Interviewer: What are the two starting sequences?

Designer: The target is CutA, a bacterial protein linked to tolerance of divalent metal ions. Its sequence is: MAAARDFRMVFVMAANEDEARKIAQALVEERLAACVNIVGPVHSIYRWRGTIESANEFMLVIKTSMRHFSKLEQRVRELHSYEVPEIVAVTLAAGSKPYVAWLAESTRQAAPSTPVRLRRRSGAERVSRSPDEPKP
The starting binder is a 92-residue minibinder: GVTITIRPGFIRLREEAGDFTIEAFALRDSEGNPVAYFIVRDADGTKTKARVVVDPEGRLSWENKSKAKNPPEILRLVEEIARELAALLAAQ

Modelled complex:
Amino acid sequence: MAAARDFRMVFVMAANEDEARKIAQALVEERLAACVNIVGPVHSIYRWRGTIESANEFMLVIKTSMRHFSKLEQRVRELHSYEVPEIVAVTLAAGSKPYVAWLAESTRQAAPSTPVRLRRRSGAERVSRSPDEPKP
Amino acid sequence: GVTITIRPGFIRLREEAGDFTIEAFALRDSEGNPVAYFIVRDADGTKTKARVVVDPEGRLSWENKSKAKNPPEILRLVEEIARELAALLAAQ
Repeated sequence: MAAARDFRMVFVMAANEDEARKIAQALVEERLAACVNIVGPVHSIYRWRGTIESANEFMLVIKTSMRHFSKLEQRVRELHSYEVPEIVAVTLAAGSKPYVAWLAESTRQAAPSTPVRLRRRSGAERVSRSPDEPKP
Repeated sequence: GVTITIRPGFIRLREEAGDFTIEAFALRDSEGNPVAYFIVRDADGTKTKARVVVDPEGRLSWENKSKAKNPPEILRLVEEIARELAALLAAQ
């Protein structure tokens, strides 16, 4: 039986609701998260370079296993519009047994998908770095 | 190659184009407009990101900080993908 401390609640802030939905959907589909709650708008108040600033954001409350955290963090950094997004985690101290069992099962199940192949005319096949651009 | 996954209200695509890899995610914003998010990786592994909104007439609005860093051919492909994914969302 899975134990609650094998799981993490991960908090991520997103700039807007559709970005939050994109991240949430991708993480669940990729089985990096069992569930993501999106809370917002959230008023963020913080000090930045000596000035107190504020913003409206959306908070993702992500439930996942500790085994996925490193890959989840890397994936959130790829998906997020911020260069350095806020990603913090806490360990579940306790949870109801049926819920913890569901968390474990949900990180093992694949979401349904329906692949569709798109056809493109040839232009994309020739795209590369321009021959006349210097390489780093 | 091109791989696409279609779910209600959420479509994702990955396409390799020469030395570039494009990953796209399409969904609707809170006002119902199709939005496509892009991660474009060049041959060096450098990532640029874009958010493209598609209006009902098929016109595109770019909301990103990195548009000018990609070759015109890649930007054209991103626009083609944005329109195609918006059309797929509308067909649902």

Interviewer: Where does the binder sit?

Designer: On a strongly charged surface with three parts. One is the target's helix from E17 to E30, which offers D18, R21, K22, Q25, E29 and E30. Next to it are R75, R77, E78 and L79 at a helix end, running into the loop at H80 to Y82. The third is the loop from V116 to R121, greasy at V116 and L118 and basic after that. The binder answers mostly with its strands. F10, F25, L27 and I39 supply hydrophobic surface, Y37 hydrogen-bonds around N16 and D18, and R7, R12, E23, R41 and R51 pair with opposite charges. Everything here, structures and changes in binding alike, is what a computational model predicts, not something observed.

Interviewer: Start with K49N+R51Q+E84K. Will this variant let the binder engage the target more strongly?

Designer: No, far less strongly, by the prediction. The starting design remains the current lead. In it, strand residue K49 hydrogen-bonds to the backbone of the target's R77, E78 and H80, R51 forms a salt bridge with D18, and E84, on the binder's helix, forms one with R120. The model finds no trustworthy placement for the variant, so its new contacts can't be read. A likely factor is charge: two basic side chains become neutral, and K84 would face R120 with the same sign. The three swaps can't be separated.

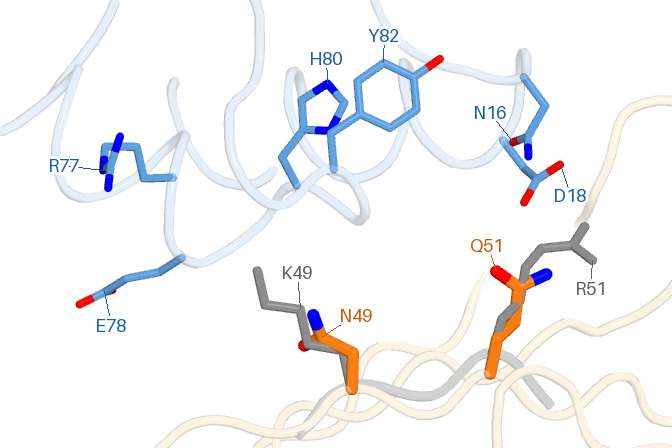
Close-up of K49N and R51Q, laid onto the earlier design's pose, with the old side chains gray, the new ones orange and target residues including D18, R77, E78 and H80 blue. The close-ups each come from a single predicted structure, whose polar contacts are dashed; the discussion ignores those that don't recur across predictions.

Interviewer: Next is R7S+F10Y+D29N, all on the strands. What consequence does it have for binding?

Designer: Binding is predicted to become much weaker, and the current lead stays. R7 packs against the target's E29 and pairs with its charge; S7 keeps only a hydrogen bond there. Y10 still packs on Q25 and E29 and picks up A26, but leaves K22. N29 has only marginal contact with D18 and R21, where D29 packed on D18. The pose also shifts, and L27 loses D18. Swapping a charged arginine for a small neutral serine probably hurts, though the swaps came together and none can be blamed alone.

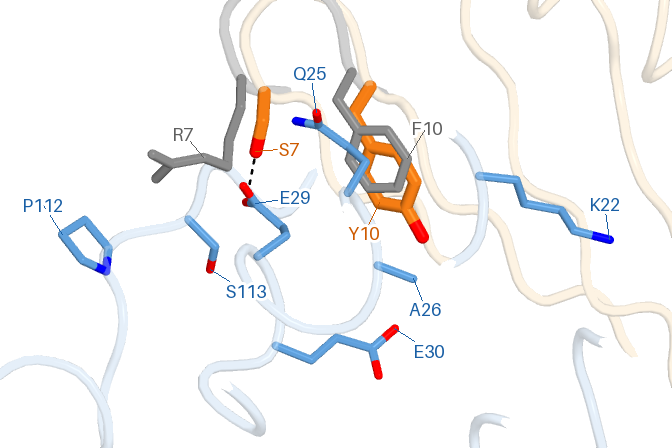
Close-up of F10Y and R7S beside the target's K22, Q25, A26, E29 and E30.

Interviewer: Now D29H by itself. Characterise the binding outcome.

Designer: Badly impaired binding, as modelled; the current lead is unchanged. D29 sits on strand 3 and packs on the target's D18. With histidine there, the model can't settle on a pose. The contacts don't explain why: two acidic residues side by side are not an obvious attraction, yet replacing this one is costly in the prediction.

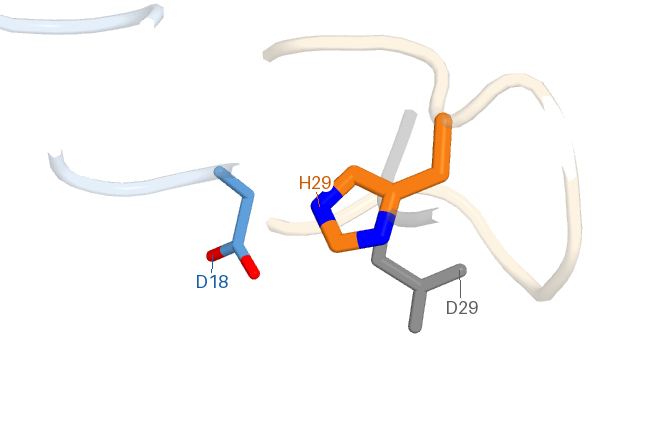
Close-up of D29H near the target's D18, laid onto the earlier design's pose.

Interviewer: I4M is on the first strand. Will it let the binder engage the target more strongly?

Designer: No, much less strongly, according to the model, so the current lead holds. I4 packs on the target's V116. Methionine is also hydrophobic, so a loss of greasy character can't be the reason. The variant's pose is too uncertain to show what goes wrong, and the contacts leave this result unexplained.

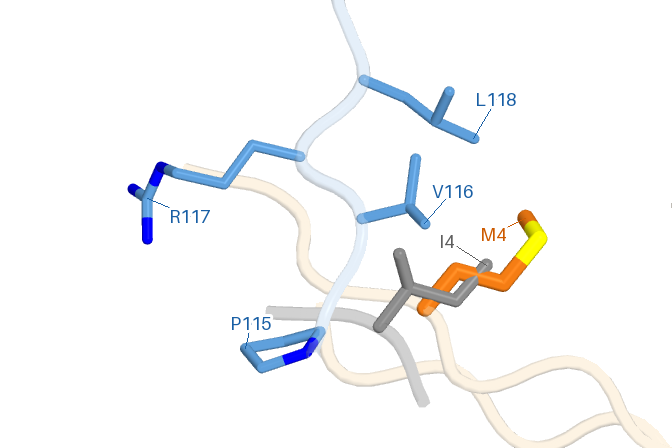
Close-up of I4M beside the target's P115, V116, R117 and L118.

Interviewer: K65F is in a binder loop. What consequence does it have for binding?

Designer: Binding is predicted to become stronger, and K65F is carried forward in the new current lead. Neither K65 nor F65 makes a lasting contact with the target, so the interface doesn't account for the gain. The swap trades a charged side chain for a large aromatic one, but how that helps isn't visible here.

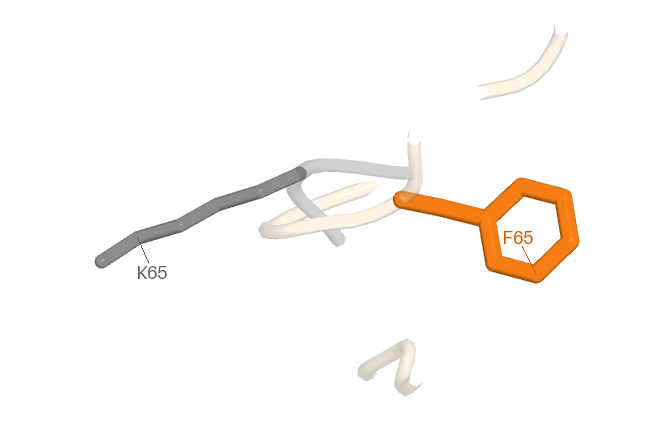
Close-up of K65F, with no target residue close enough to be drawn.

Interviewer: T48S is on strand 5. Characterise the binding outcome.

Designer: Essentially unchanged binding, in the prediction, and the current lead stays as it is. Position 48 has no steady contact with the target with either residue. Serine is a slightly smaller hydroxyl side chain, so a mild effect is plausible. Elsewhere, the binder's E15 stops packing on the target's R120, without a clear cost.

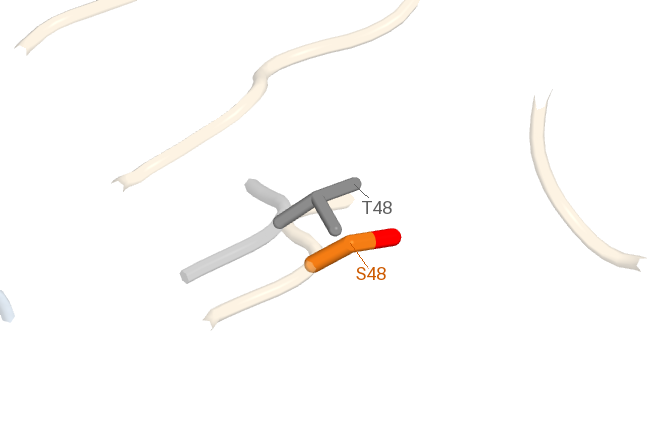
Close-up of T48S, with no target residue close enough to be drawn.

Interviewer: Back to position 4, with I4N. Will the binder engage the target more strongly?

Designer: No, far less strongly, the model expects. The current lead is kept. In that lead, I4 packs on the target's V116 and L118, and its backbone hydrogen-bonds with V116's backbone. N4 still packs on V116 and its side chain reaches that residue's backbone, but it loses L118. Farther off, F10 leaves K22 and R12 loses its salt bridge with E29. A polar amide probably suits this greasy patch poorly, though I4M shows that being hydrophobic isn't enough either.

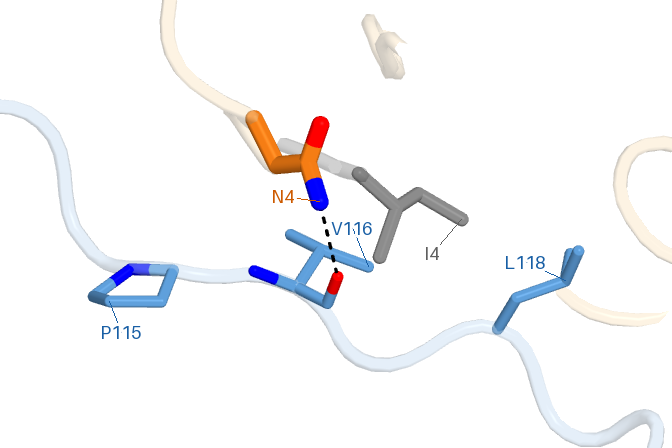
Close-up of I4N beside the target's P115, V116 and L118.

Interviewer: And I4Y at the same place. What consequence does that have?

Designer: Next to none; predicted binding is about the same, and the current lead stays. Y4 gives up V116 and L118 and packs on the target's R119 instead, as the pose shifts. The binder's E15 changes partner too, dropping its salt bridge with R120 for one with R121. The large aromatic ring seems to find a substitute surface, which may be why the losses balance out.

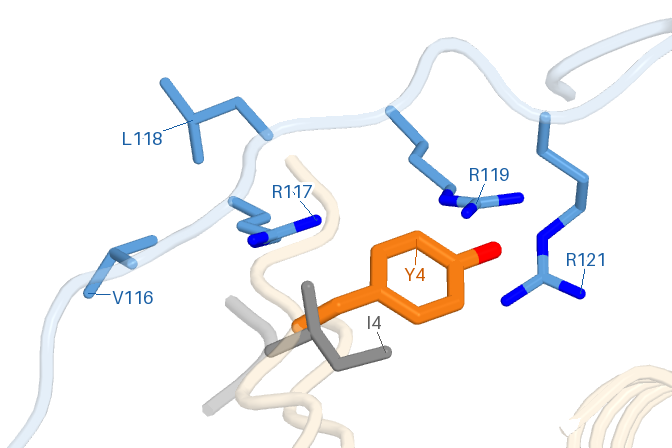
Close-up of I4Y beside the target's V116, R117, L118, R119 and R121.

Interviewer: Consider L13H+E15Q+F25Q, again on the strands. Characterise the binding outcome.

Designer: Severely impaired binding, by the prediction, with the current lead unchanged. F25 packs on the target's K22 and L79, and E15 packs on and pairs with R120. Q25 and Q15 hold neither set of contacts. L13 was only at the edge of the interface, near L118 and R120, and H13 is no closer to anything, just grazing R21. The binder now sits differently on the target. Losing an aromatic and a negative charge together is a plausible cause, but the swaps can't be told apart.

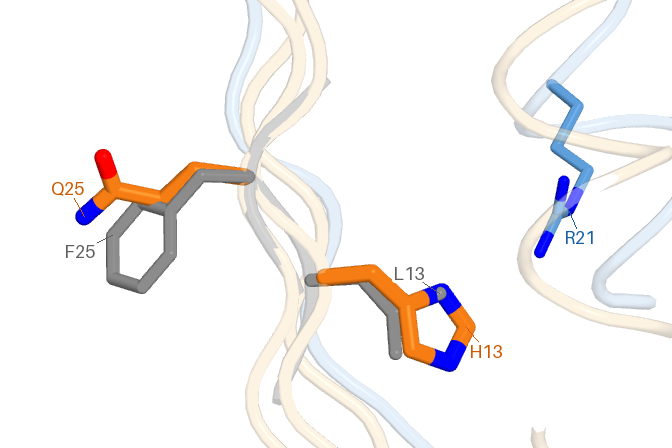
Close-up of F25Q and L13H near the target's R21, with the old binder laid onto the new pose.

Interviewer: Y37F, on strand 4, removes a single hydroxyl. Will it let the binder engage the target more strongly?

Designer: No, less strongly, in the model's estimate; the current lead stands. Y37 hydrogen-bonds to the target's N16 and D18 and to the backbone of E19. F37 keeps the packing on D18, E19 and K22 but loses all those hydrogen bonds. I4 also loses V116, and F10 loses K22. The likeliest reason is the missing hydroxyl, since the ring stays in place.

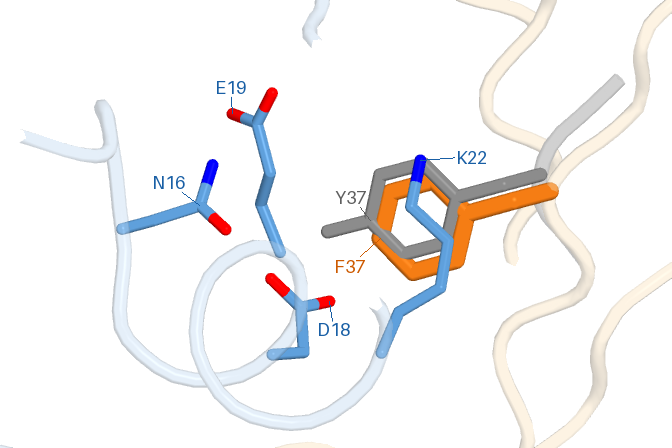
Close-up of Y37F beside the target's N16, D18, E19 and K22.

Interviewer: K47R swaps one basic residue for another on strand 5. What consequence does it have?

Designer: Predicted binding becomes stronger, so K47R joins K65F in the new current lead. The contacts don't explain it. K47 packs on the target's E78, while R47 has no lasting contact at all. The positive charge is kept, but that alone doesn't account for a gain.

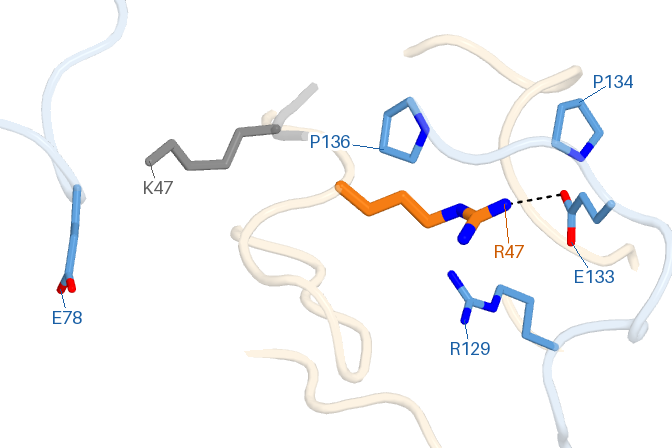
Close-up of K47R, with the target's E78, R129, E133, P134 and P136 drawn.

Interviewer: Take R12G+F20L+L27E. Characterise the binding outcome.

Designer: Strongly impaired binding, as computed, and the current lead is retained. R12 forms salt bridges with the target's E29 and E30, and L27 packs on D18, R21 and K22. F20 has no steady contact. The variant gets no reliable pose. Glycine has no side chain with which to answer those two acids, a probable part of the loss, but the swaps were made together.

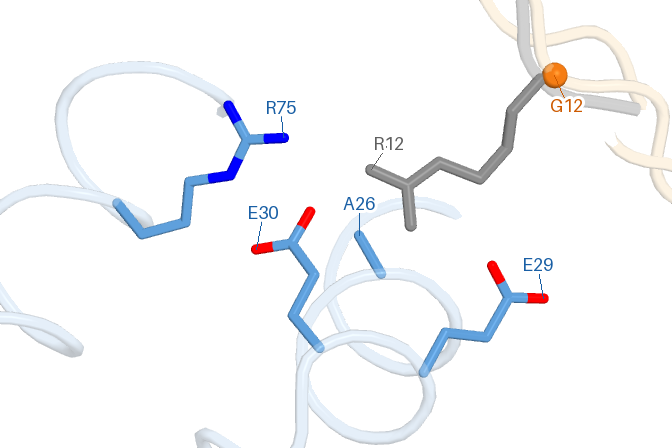
Close-up of R12G beside the target's A26, E29, E30 and R75, laid onto the earlier design's pose.

Interviewer: Then E23D+F25Y+R51M. Will this variant engage the target more strongly?

Designer: No, far less strongly, the prediction says. The current lead doesn't change. E23 pairs with the target's R75 while lying close to the like-charged E30, F25 packs on K22 and L79, and R51 pairs with D18. The new arrangement can't be read with any confidence. M51 has no charge to offer D18, which may contribute, but nothing here isolates it from the other two swaps.

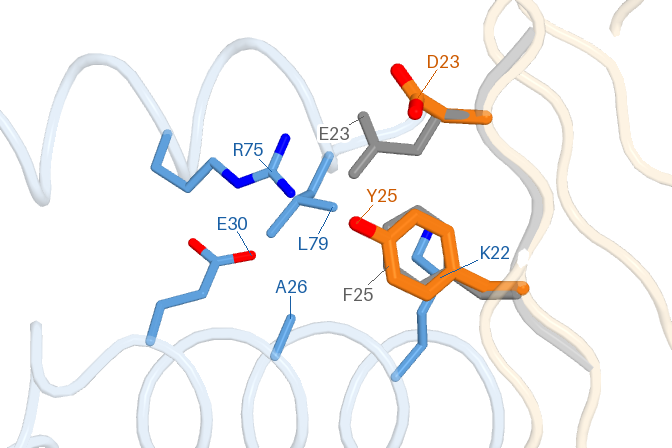
Close-up of F25Y and E23D beside the target's K22, A26, E30, R75 and L79, laid onto the earlier design's pose.

Interviewer: E23L changes just one of those positions. What consequence does it have?

Designer: Binding is predicted to become much weaker, and the current lead stays. The model again yields no dependable pose. E23 is the partner of the target's R75, and leucine can't form a salt bridge. Losing that pairing is the likely reason, even though it also removes the like charge near E30.

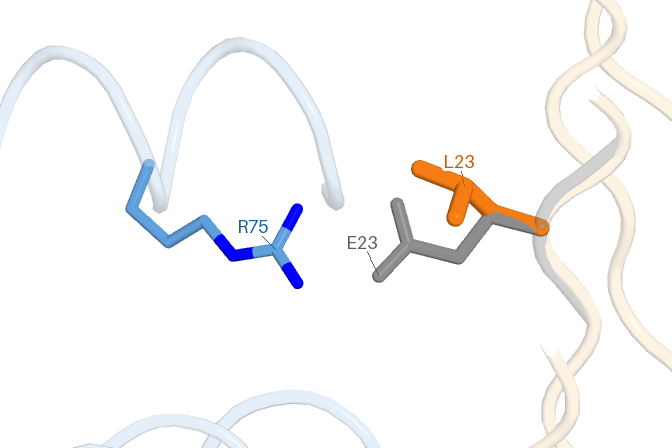
Close-up of E23L beside the target's R75, laid onto the earlier design's pose.

Interviewer: R14D+A43R+T46I covers one strand position and two in a loop. Characterise the binding outcome.

Designer: Improved binding, by the prediction, and all three swaps enter the new current lead. I46 now packs on the target's E78, where T46 had no steady contact. Positions 14 and 43 have none before or after. The pose shifts: F65 comes to pack on S81, while I4 loses V116 and L118 and R12 stops packing on E30. The larger, greasier isoleucine may help by adding contact, but the gain belongs to the trio.

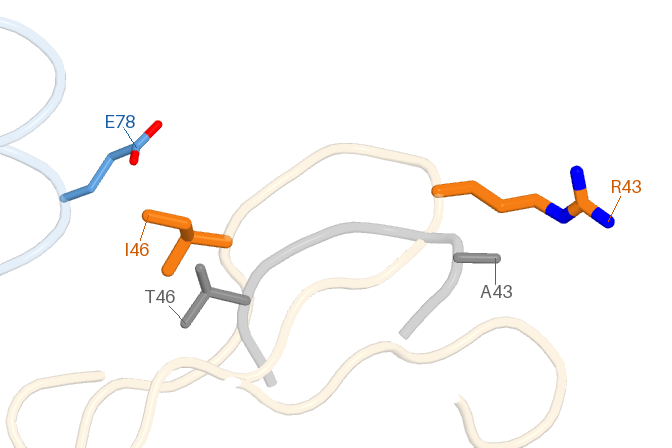
Close-up of T46I and A43R near the target's E78.

Interviewer: V40I+T48S+K67G brings T48S back with two companions. Will the binder engage the target more strongly?

Designer: No, less strongly, in the model, so the current lead remains. None of the three positions has a steady target contact, before or after. The pose shifts and R12 loses its salt bridge with the target's E29. That lost charge pairing may matter, but the contacts don't show which swap causes it.

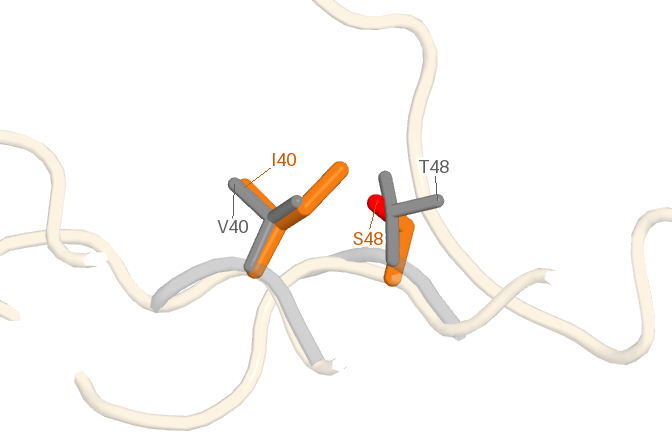
Close-up of V40I and T48S, with the old binder laid onto the new pose and no target residue close enough to be drawn.

Interviewer: And K67G alone, in its loop. What consequence does it have?

Designer: None to speak of; predicted binding is about the same, and the current lead stays. Neither lysine nor glycine touches the target steadily here, which fits a small effect. So K67G on its own doesn't account for the previous variant's loss. V40I or the combination remains possible.

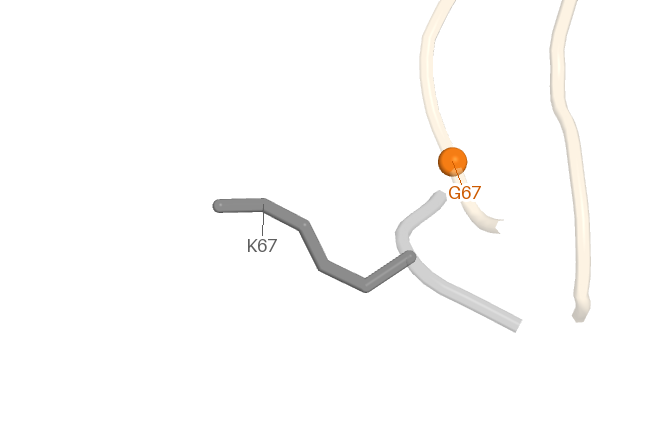
Close-up of K67G, with no target residue close enough to be drawn.

Interviewer: Which design comes out best overall?

Designer: The one carrying K65F, K47R, R14D, A43R and T46I, predicted to bind far better than the starting design. Its sequence is: GVTITIRPGFIRLDEEAGDFTIEAFALRDSEGNPVAYFIVRDRDGIRTKARVVVDPEGRLSWENFSKAKNPPEILRLVEEIARELAALLAAQ

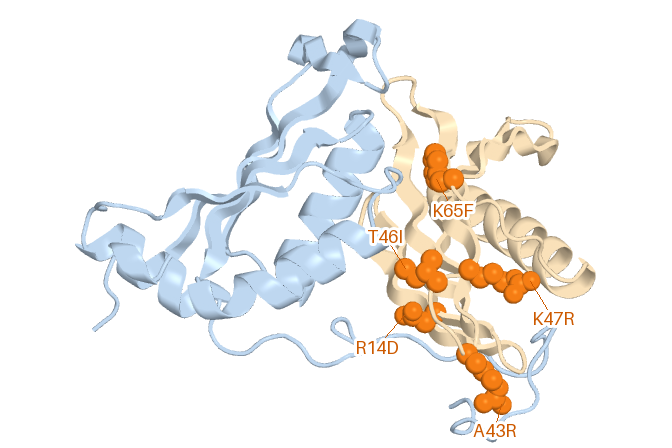
The whole final complex, with the target pale blue, the binder pale orange and the side chains that differ from the start shown as orange spheres.

Interviewer: So what does this target want from a binder?

Designer: The predictions favor matching its charges while keeping a hydrophobic core. Position 23 wants an acid facing the target's R75; E23L alone is very costly. Position 37 wants tyrosine, for both its ring and its hydroxyl, around N16, D18 and E19. Position 29 is best left as aspartate, though the contacts don't say why.

Basic residues at 7 and 12 answer the target's E29 and E30, R51 answers D18, and K49 reaches the backbone around E78. F10, F25 and L27 supply the hydrophobic surface over K22 and its neighbors. Changes at these positions lose only in combinations, so the case for each is suggestive.

Position 4 accepts isoleucine or tyrosine, but not asparagine or methionine. Phenylalanine at 65 and arginine at 47 are favored for reasons the contacts don't reveal, and isoleucine at 46 looks promising as part of its trio. Positions 48 and 67 tolerate change on their own. What to avoid is removing a charge that has an opposite partner, stripping tyrosine 37 of its hydroxyl, or altering several contact residues at once.